Target (Marchantia polymorpha aminotransferase-like plant mobile domain-containing protein): MATPRRHLSFRDRLRNVLFYRATNEAVKSWDSFESKLFPFGWQRSVKTLDHFKRVYWLPETNLQLVLPGEFKELTSIHMLEICVSSHTAFEVREVLERPF

Starting minibinder, 93 residues: SLEEEIEELREIIEDLEDMITAVIIARYILLQMLEAGKLSRRNRRRTEAAFNALQQVKIGLRQAENAVEEALEDVEDELDEQRHGGGRRRRRR

Folding the sequences together gives this model.
């Protein structure tokens, strides 16, 4: 008996998603990200209010995040940087992209 | 030419971004080693030192990138002035 054929590139359907550990919530917008980040003391640089970059920094530390202006441009590498800089707050998980 | 300078500066920025990416990945691997809890006391201390040292390297690379981006902006402004025959004073990011 043959099994149903699956997509040839199933790895192309996996996406990295940023999660907030404390509530197990997927982060899907900059507003959501900031609402979780700012209570830990992070601040957004005023120099990054243009459309191309978002820069966050943690006072009294050498920690900084240089992120894309639009959330949809957030890459896996950006997510890793977020995890590394705030490893007690966020984590990266692989999830299967749902078809429409 | 100014066009050649712009291309060279953009290539340098791209190289700096590649270096920053490599640092982020290395720091992530070190973090995973620290969280696994399998390191000896001595190896944990050395791994933490490498993790922190790489943060300083990333800061330096970001500073270099910012300086090159400023140089690129200046050359782009000069080219725009050359083409439009007038000084432009507006700064861009």
């Amino acid at each position: 008996m043959a099994t149903p054929r699956r997509h040839l590139s199933f790895r192309d359907r996996l996406r990295n998603v940023l999660f907030y550990r404390a509530t197990n919530e997927a982060v899907k917008s900059w507003d959501s990200f900031e609402s979780k980040l700012f209570p830990f003391g992070w601040q957004r640089s005023v120099k990054t209010l243009d459309h191309f970059k978002r820069v966050y920094w943690l006072p009294e530390t050498n920690l900084q995040l240089v992120l894309p202006g639009e959330f949809k441009e957030l890459t896996s590498i950006h997510m890793l940087e977020i995890c590394v800089s705030s490893h007690t707050a966020f984590e990266v998980r692989e999830v299967l992209e749902r078809p429409f | 030419s100014l066009e050649e300078e712009i291309e060279e500066l953009r290539e340098i920025i791209e190289d700096l971004e590649d270096m920053i990416t490599a640092v982020i990945i290395a720091r992530y691997i070190l973090l995973q080693m620290l969280e696994a809890g399998k390191l000896s006391r001595r190896n944990r201390r050395r791994t933490e030192a490498a993790f922190n040292a790489l943060q300083q390297v990333k800061i330096g690379l970001r500073q270099a990138e910012n300086a090159v981006e400023e140089a690129l902006e200046d050359v782009e402004d000069e080219l725009d002035e050359q083409r439009h025959g007038g000084g432009r004073r507006r700064r861009r990011r």

The site centers on a helical stretch of the target that includes I77, L80, E81, V84 and S85, flanked by loop residues R21, N62, L63 and H87 and strand residues K53, Q64 and V66. The binder meets it with two helices. All structures and binding outcomes here come from computation, and none has been measured. Mutations always refer to the binder, and target residues are marked as such. Each design is compared with the template, the best sequence up to that point, initially the starting minibinder.

The first design is Y28->R + K58->M. Y28, on helix 1, rests against target L80 and V84, while K58, on helix 2, forms a salt bridge with target E81. In the computational screen, the pair is predicted to weaken binding greatly. R28 only grazes target V84, M58 touches target E81 without pairing charges, and the binder shifts, pulling T21 and I25 off target I77. Either the lost ring or the lost salt bridge could be responsible.

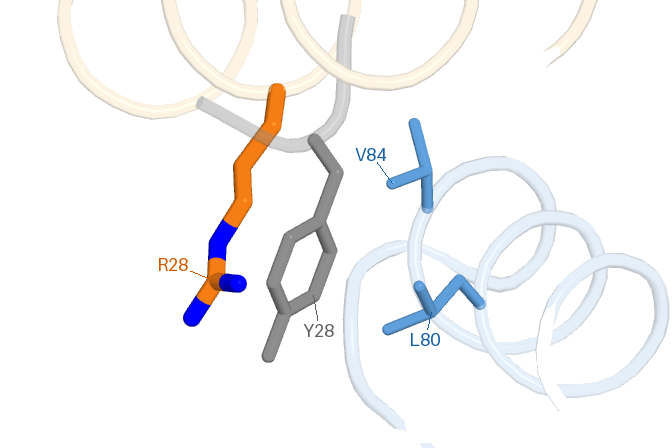
Y28->R near target L80 and V84, with the old side chain in gray, the new one in orange and target residues in blue. Here and below, any dashes link polar atoms that lie close in one sampled model; the discussion ignores those that don't recur across predictions.

R62->I replaces a helix 2 arginine that lies against target V66 and forms a salt bridge with target E81. The resulting interface is plausibly much less stable, according to the model. I62 makes no lasting contact, probably because a short, branched side chain has neither the reach nor the charge of arginine.

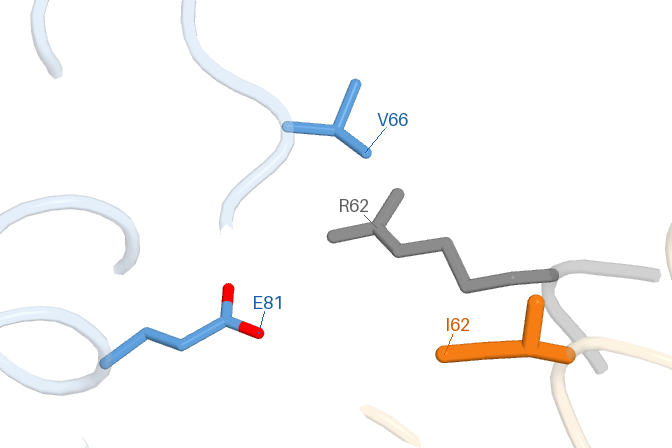
R62->I with target V66 and E81.

L31->V + R62->Q alters the same arginine along with a helix 1 leucine that contacts target V84 and H87. Introducing both sharply decreases predicted affinity. The model cannot place the binder reliably, so new contacts are unknown. A shorter side chain at 31 and a neutral one at 62 may each contribute.

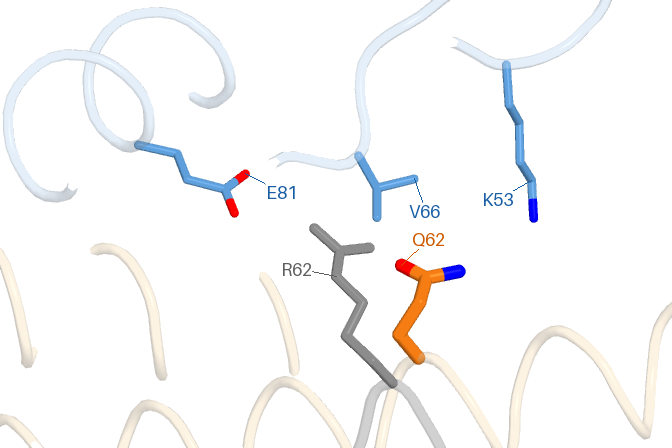
R62->Q with target K53, V66 and E81.

F51->S changes a helix 2 phenylalanine that leans on target V84. Its computed effect on binding is unfavorable. S51 has no consistent contact, I24 leaves target I77, and Q55 loses its hydrogen bond to the backbone of target N62. The ring likely provides nonpolar cover for the valine that a small, polar serine cannot.

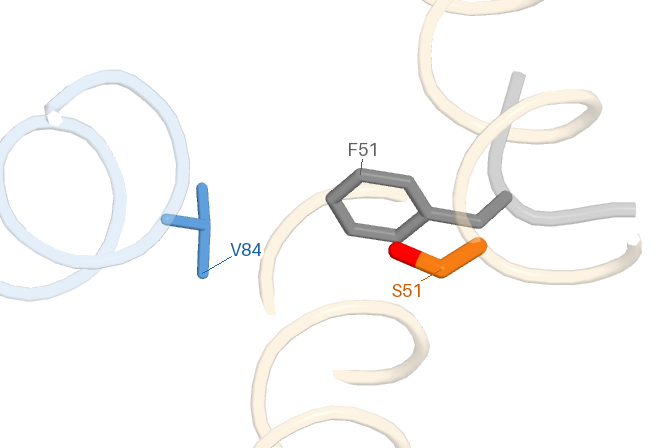
F51->S beside target V84.

The next design, F51->W + R62->M, again exchanges the ring over target V84 and the arginine at target V66 and E81. In this variant, the modelled interaction is severely weakened, and no dependable binding mode emerges. Removing the arginine could be sufficient explanation, so tryptophan at 51 cannot be judged separately.

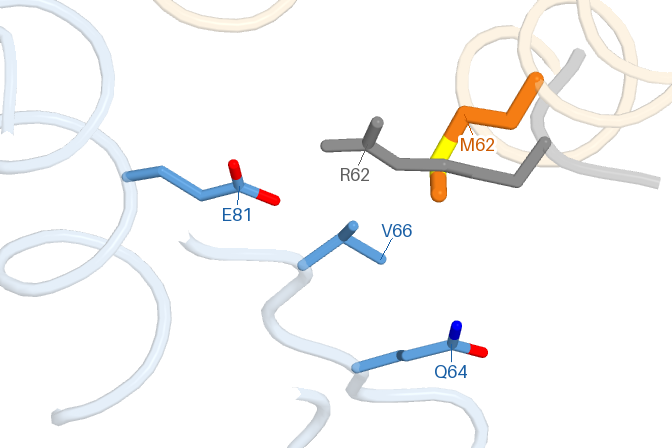
R62->M with target Q64, V66 and E81.

Y28->I + E35->M replaces the tyrosine on target L80 and V84 and a helix 1 glutamate that only brushes target R21 and H87. The screen predicts far weaker binding and leaves the binder's position uncertain. Isoleucine may be too compact to stand in for the ring, although the lost charge at 35 could also matter.

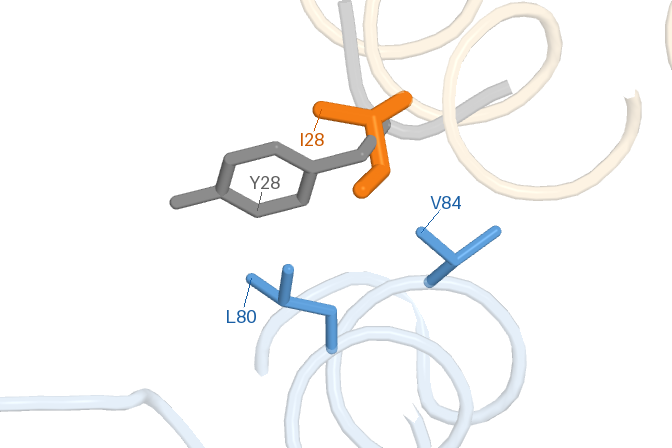
Y28->I near target L80 and V84.

R27->P + Y28->H changes neighbors on helix 1, both touching target V84, with Y28 also on target L80. The modelled interface is plausibly less stable. H28 retains both contacts, but P27 scarcely reaches the valine. K58 gains a hydrogen bond to target S85 and I59 meets target L63, while Q55 loses its backbone hydrogen bond. Proline may distort the helix, though its effect is not separated from that of histidine.

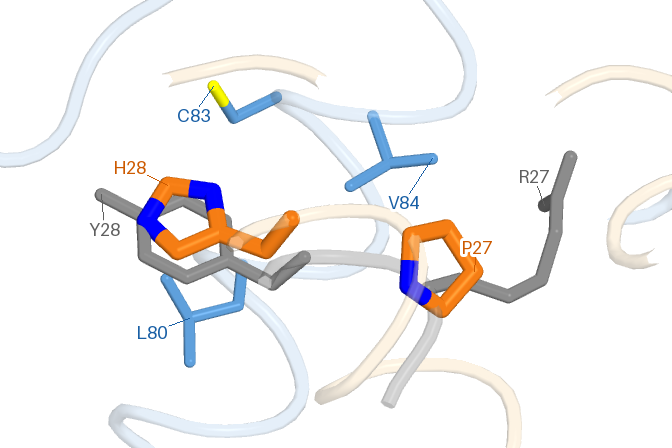
R27->P + Y28->H with target L80, C83 and V84.

In I20->M + Q55->M, the helix 1 isoleucine has no regular target contact, whereas the helix 2 glutamine lies against target N62 and hydrogen-bonds to its backbone. Introducing the pair increases predicted affinity, and this design becomes the template. M55 settles on target L63, and Y28 extends to target C83, although R62 loses its salt bridge with target E81. Nonpolar packing at 55 may outweigh the lost polar contacts. M20 still makes no steady contact, but neither mutation is tested alone.

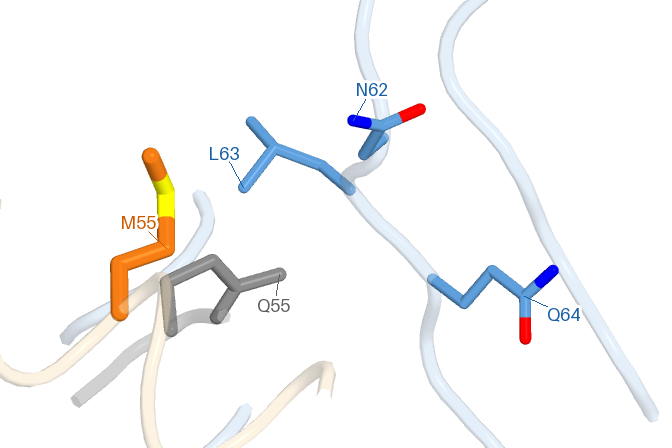
Q55->M with target N62, L63 and Q64.

L31->F + R62->L acts on residues that, in the new template, contact target V84 and V66, respectively. The predicted effect is strongly unfavorable. F31 spreads over target V84, H87 and T88, and L62 keeps target V66. Elsewhere, E69 gains a salt bridge with target K53, but E35 loses one with target R21, I24 leaves target L80, and R27 leaves target V84. The larger ring may displace helix 1, and the missing charge at 62 may also count.

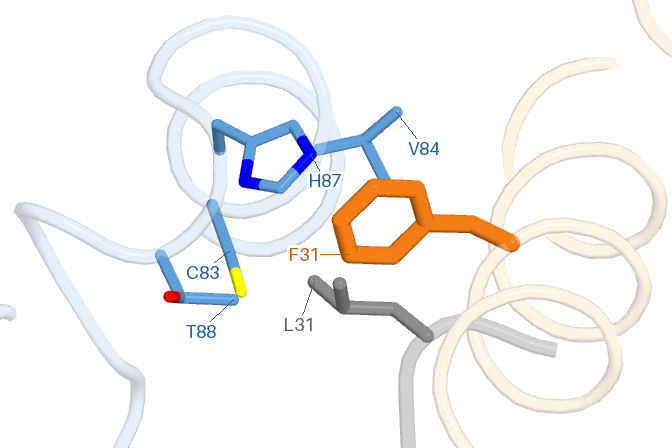
L31->F with target C83, V84, H87 and T88.

I59->E replaces a helix 2 isoleucine that sits against target N62. In this variant, the interaction is predicted to be greatly weakened. E59 hardly touches that residue, while L31 picks up target T88. Glutamate probably gives up useful packing and brings a charge to the interface with no partner to offset it.

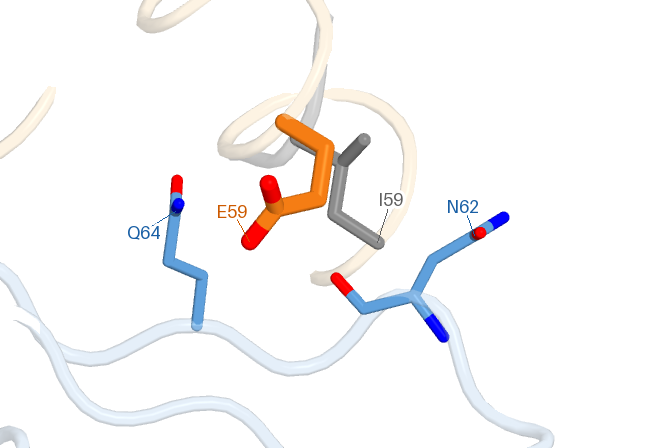
I59->E near target N62 and Q64.

L31->E changes only the leucine on target V84. The screen predicts a large loss of binding strength. E31 still reaches target V84 and adds target T88, but R27 loses target V84 and Y28 loses target C83. A carboxylate is costly to remove from water beside a valine, which may unsettle the neighboring packing.

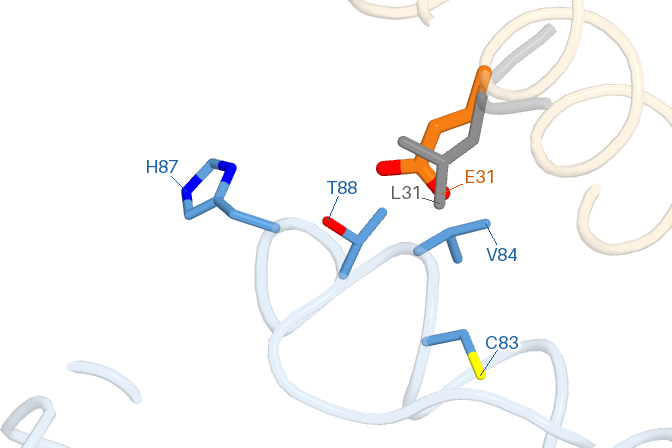
L31->E with target C83, V84, H87 and T88.

L31->V + E73->H combines a change at that same leucine with one at a helix 2 glutamate that has no steady target contact. The computed interface is plausibly far less stable. V31 loses target V84 and only skims target T88, while H73 remains unengaged. Valine is probably too short, though an indirect effect of H73 is not excluded.

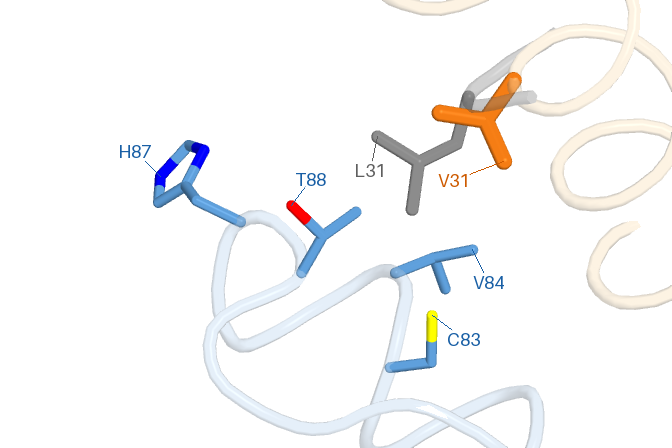
L31->V with target C83, V84, H87 and T88.

L31->W + K58->R replaces the leucine on target V84 and the lysine paired with target E81. Introducing them lowers predicted affinity steeply, and the model finds no convincing placement. Because arginine preserves the charge, tryptophan's bulk is the more obvious suspect, but the two effects cannot be separated.

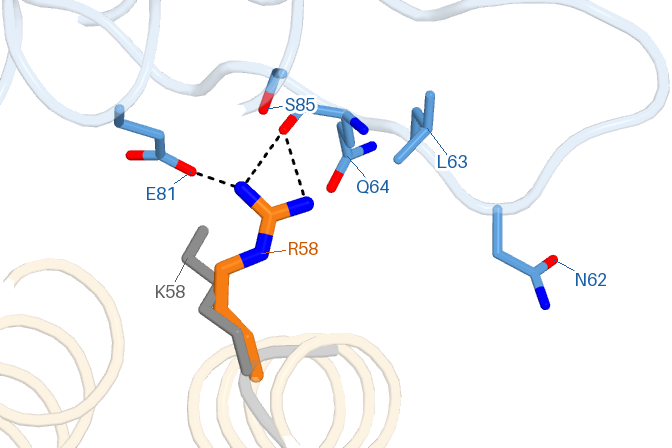
K58->R with target N62, L63, Q64, E81 and S85.

Y28->K changes the tyrosine that now covers target L80, C83 and V84. The computed effect is highly unfavorable, and the binder's orientation is unresolved. A flexible, charged side chain is likely a poor substitute for a flat ring on this nonpolar patch. Consistent with that, histidine, also a ring, is the only replacement seen to keep both original contacts.

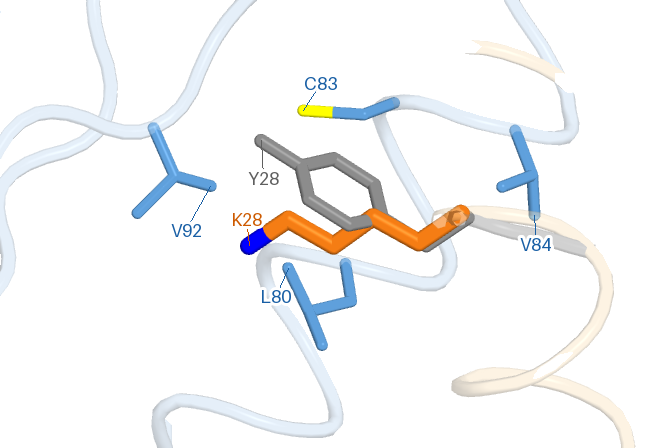
Y28->K, with the variant laid onto the earlier design's pose, near target L80, C83, V84 and V92.

R27->L replaces the helix 1 arginine that lies along target V84. In this variant, the predicted interaction is strengthened, and the design becomes the template, retaining M20 and M55. L27 keeps the valine contact, M55 now reaches it too, K58 lies against target E81, and R62 meets target Q64. Leucine probably suits this spot because it supplies nonpolar surface without a charge and, unlike proline, favors a helix.

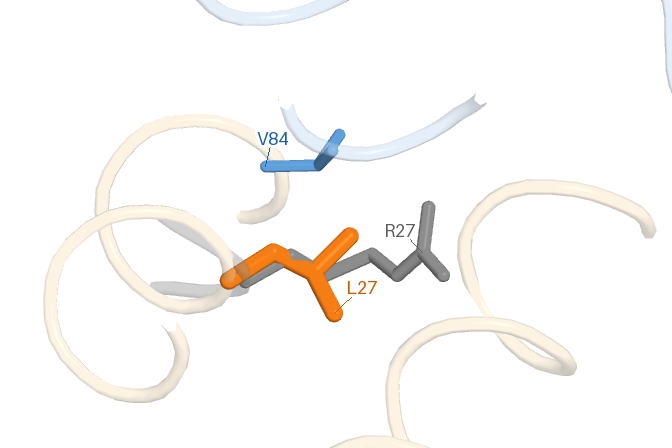
R27->L beside target V84.

M55->Y + K58->T changes the methionine on target L63 and V84 and the lysine that both packs against target E81 and pairs with its charge. The screen predicts much weaker binding. Y55 keeps both contacts and adds a hydrogen bond to target S85, but T58 makes no lasting contact. The lost salt bridge is a likely cause, although tyrosine's bulk may contribute.

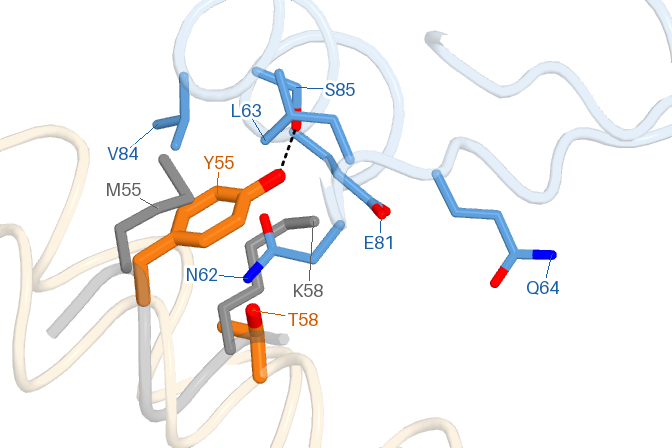
M55->Y + K58->T with target N62, L63, Q64, E81, V84 and S85.

The best design overall carries I20->M + R27->L + Q55->M. It has a confidently modelled interface and is predicted to bind far better than the starting minibinder.

Final sequence: SLEEEIEELREIIEDLEDMMTAVIIALYILLQMLEAGKLSRRNRRRTEAAFNALMQVKIGLRQAENAVEEALEDVEDELDEQRHGGGRRRRRR

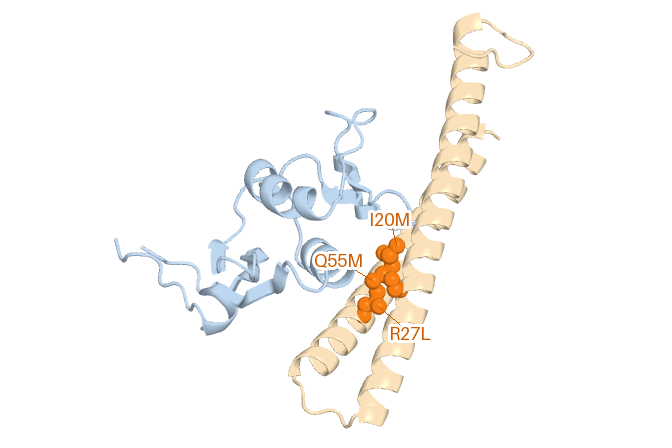
The whole final complex, with the target in pale blue, the binder in pale orange and side chains that differ from the start as orange spheres.

For this target, the predictions favor a nonpolar core around target V84, formed by binder L27, Y28, L31, F51 and M55. They favor a ring at 28, which also covers target L80 and C83, a ring at 51, and leucine at 27 and 31. Methionine at 55, introduced together with M20, spans target L63 and V84, and I59 suits target N62 and L63. Binder T21, I24 and I25 cover target I77, but are never varied.

Beside this core, the predictions favor long, positive side chains at 58 and 62, both paired with target E81 in the final model. Every design that replaces K58 or R62 fares much worse, although only R62->I is tested alone. At the rim, binder E35 and E69 form salt bridges with target R21 and K53, and binder N66 hydrogen-bonds to target Q64.

The clearest changes to avoid, on these predictions, are lysine at 28, glutamate at 31 or 59, serine at 51 and isoleucine at 62. Smaller or bulkier residues at 31 and proline at 27 also look unfavorable, though that evidence comes only from paired mutations.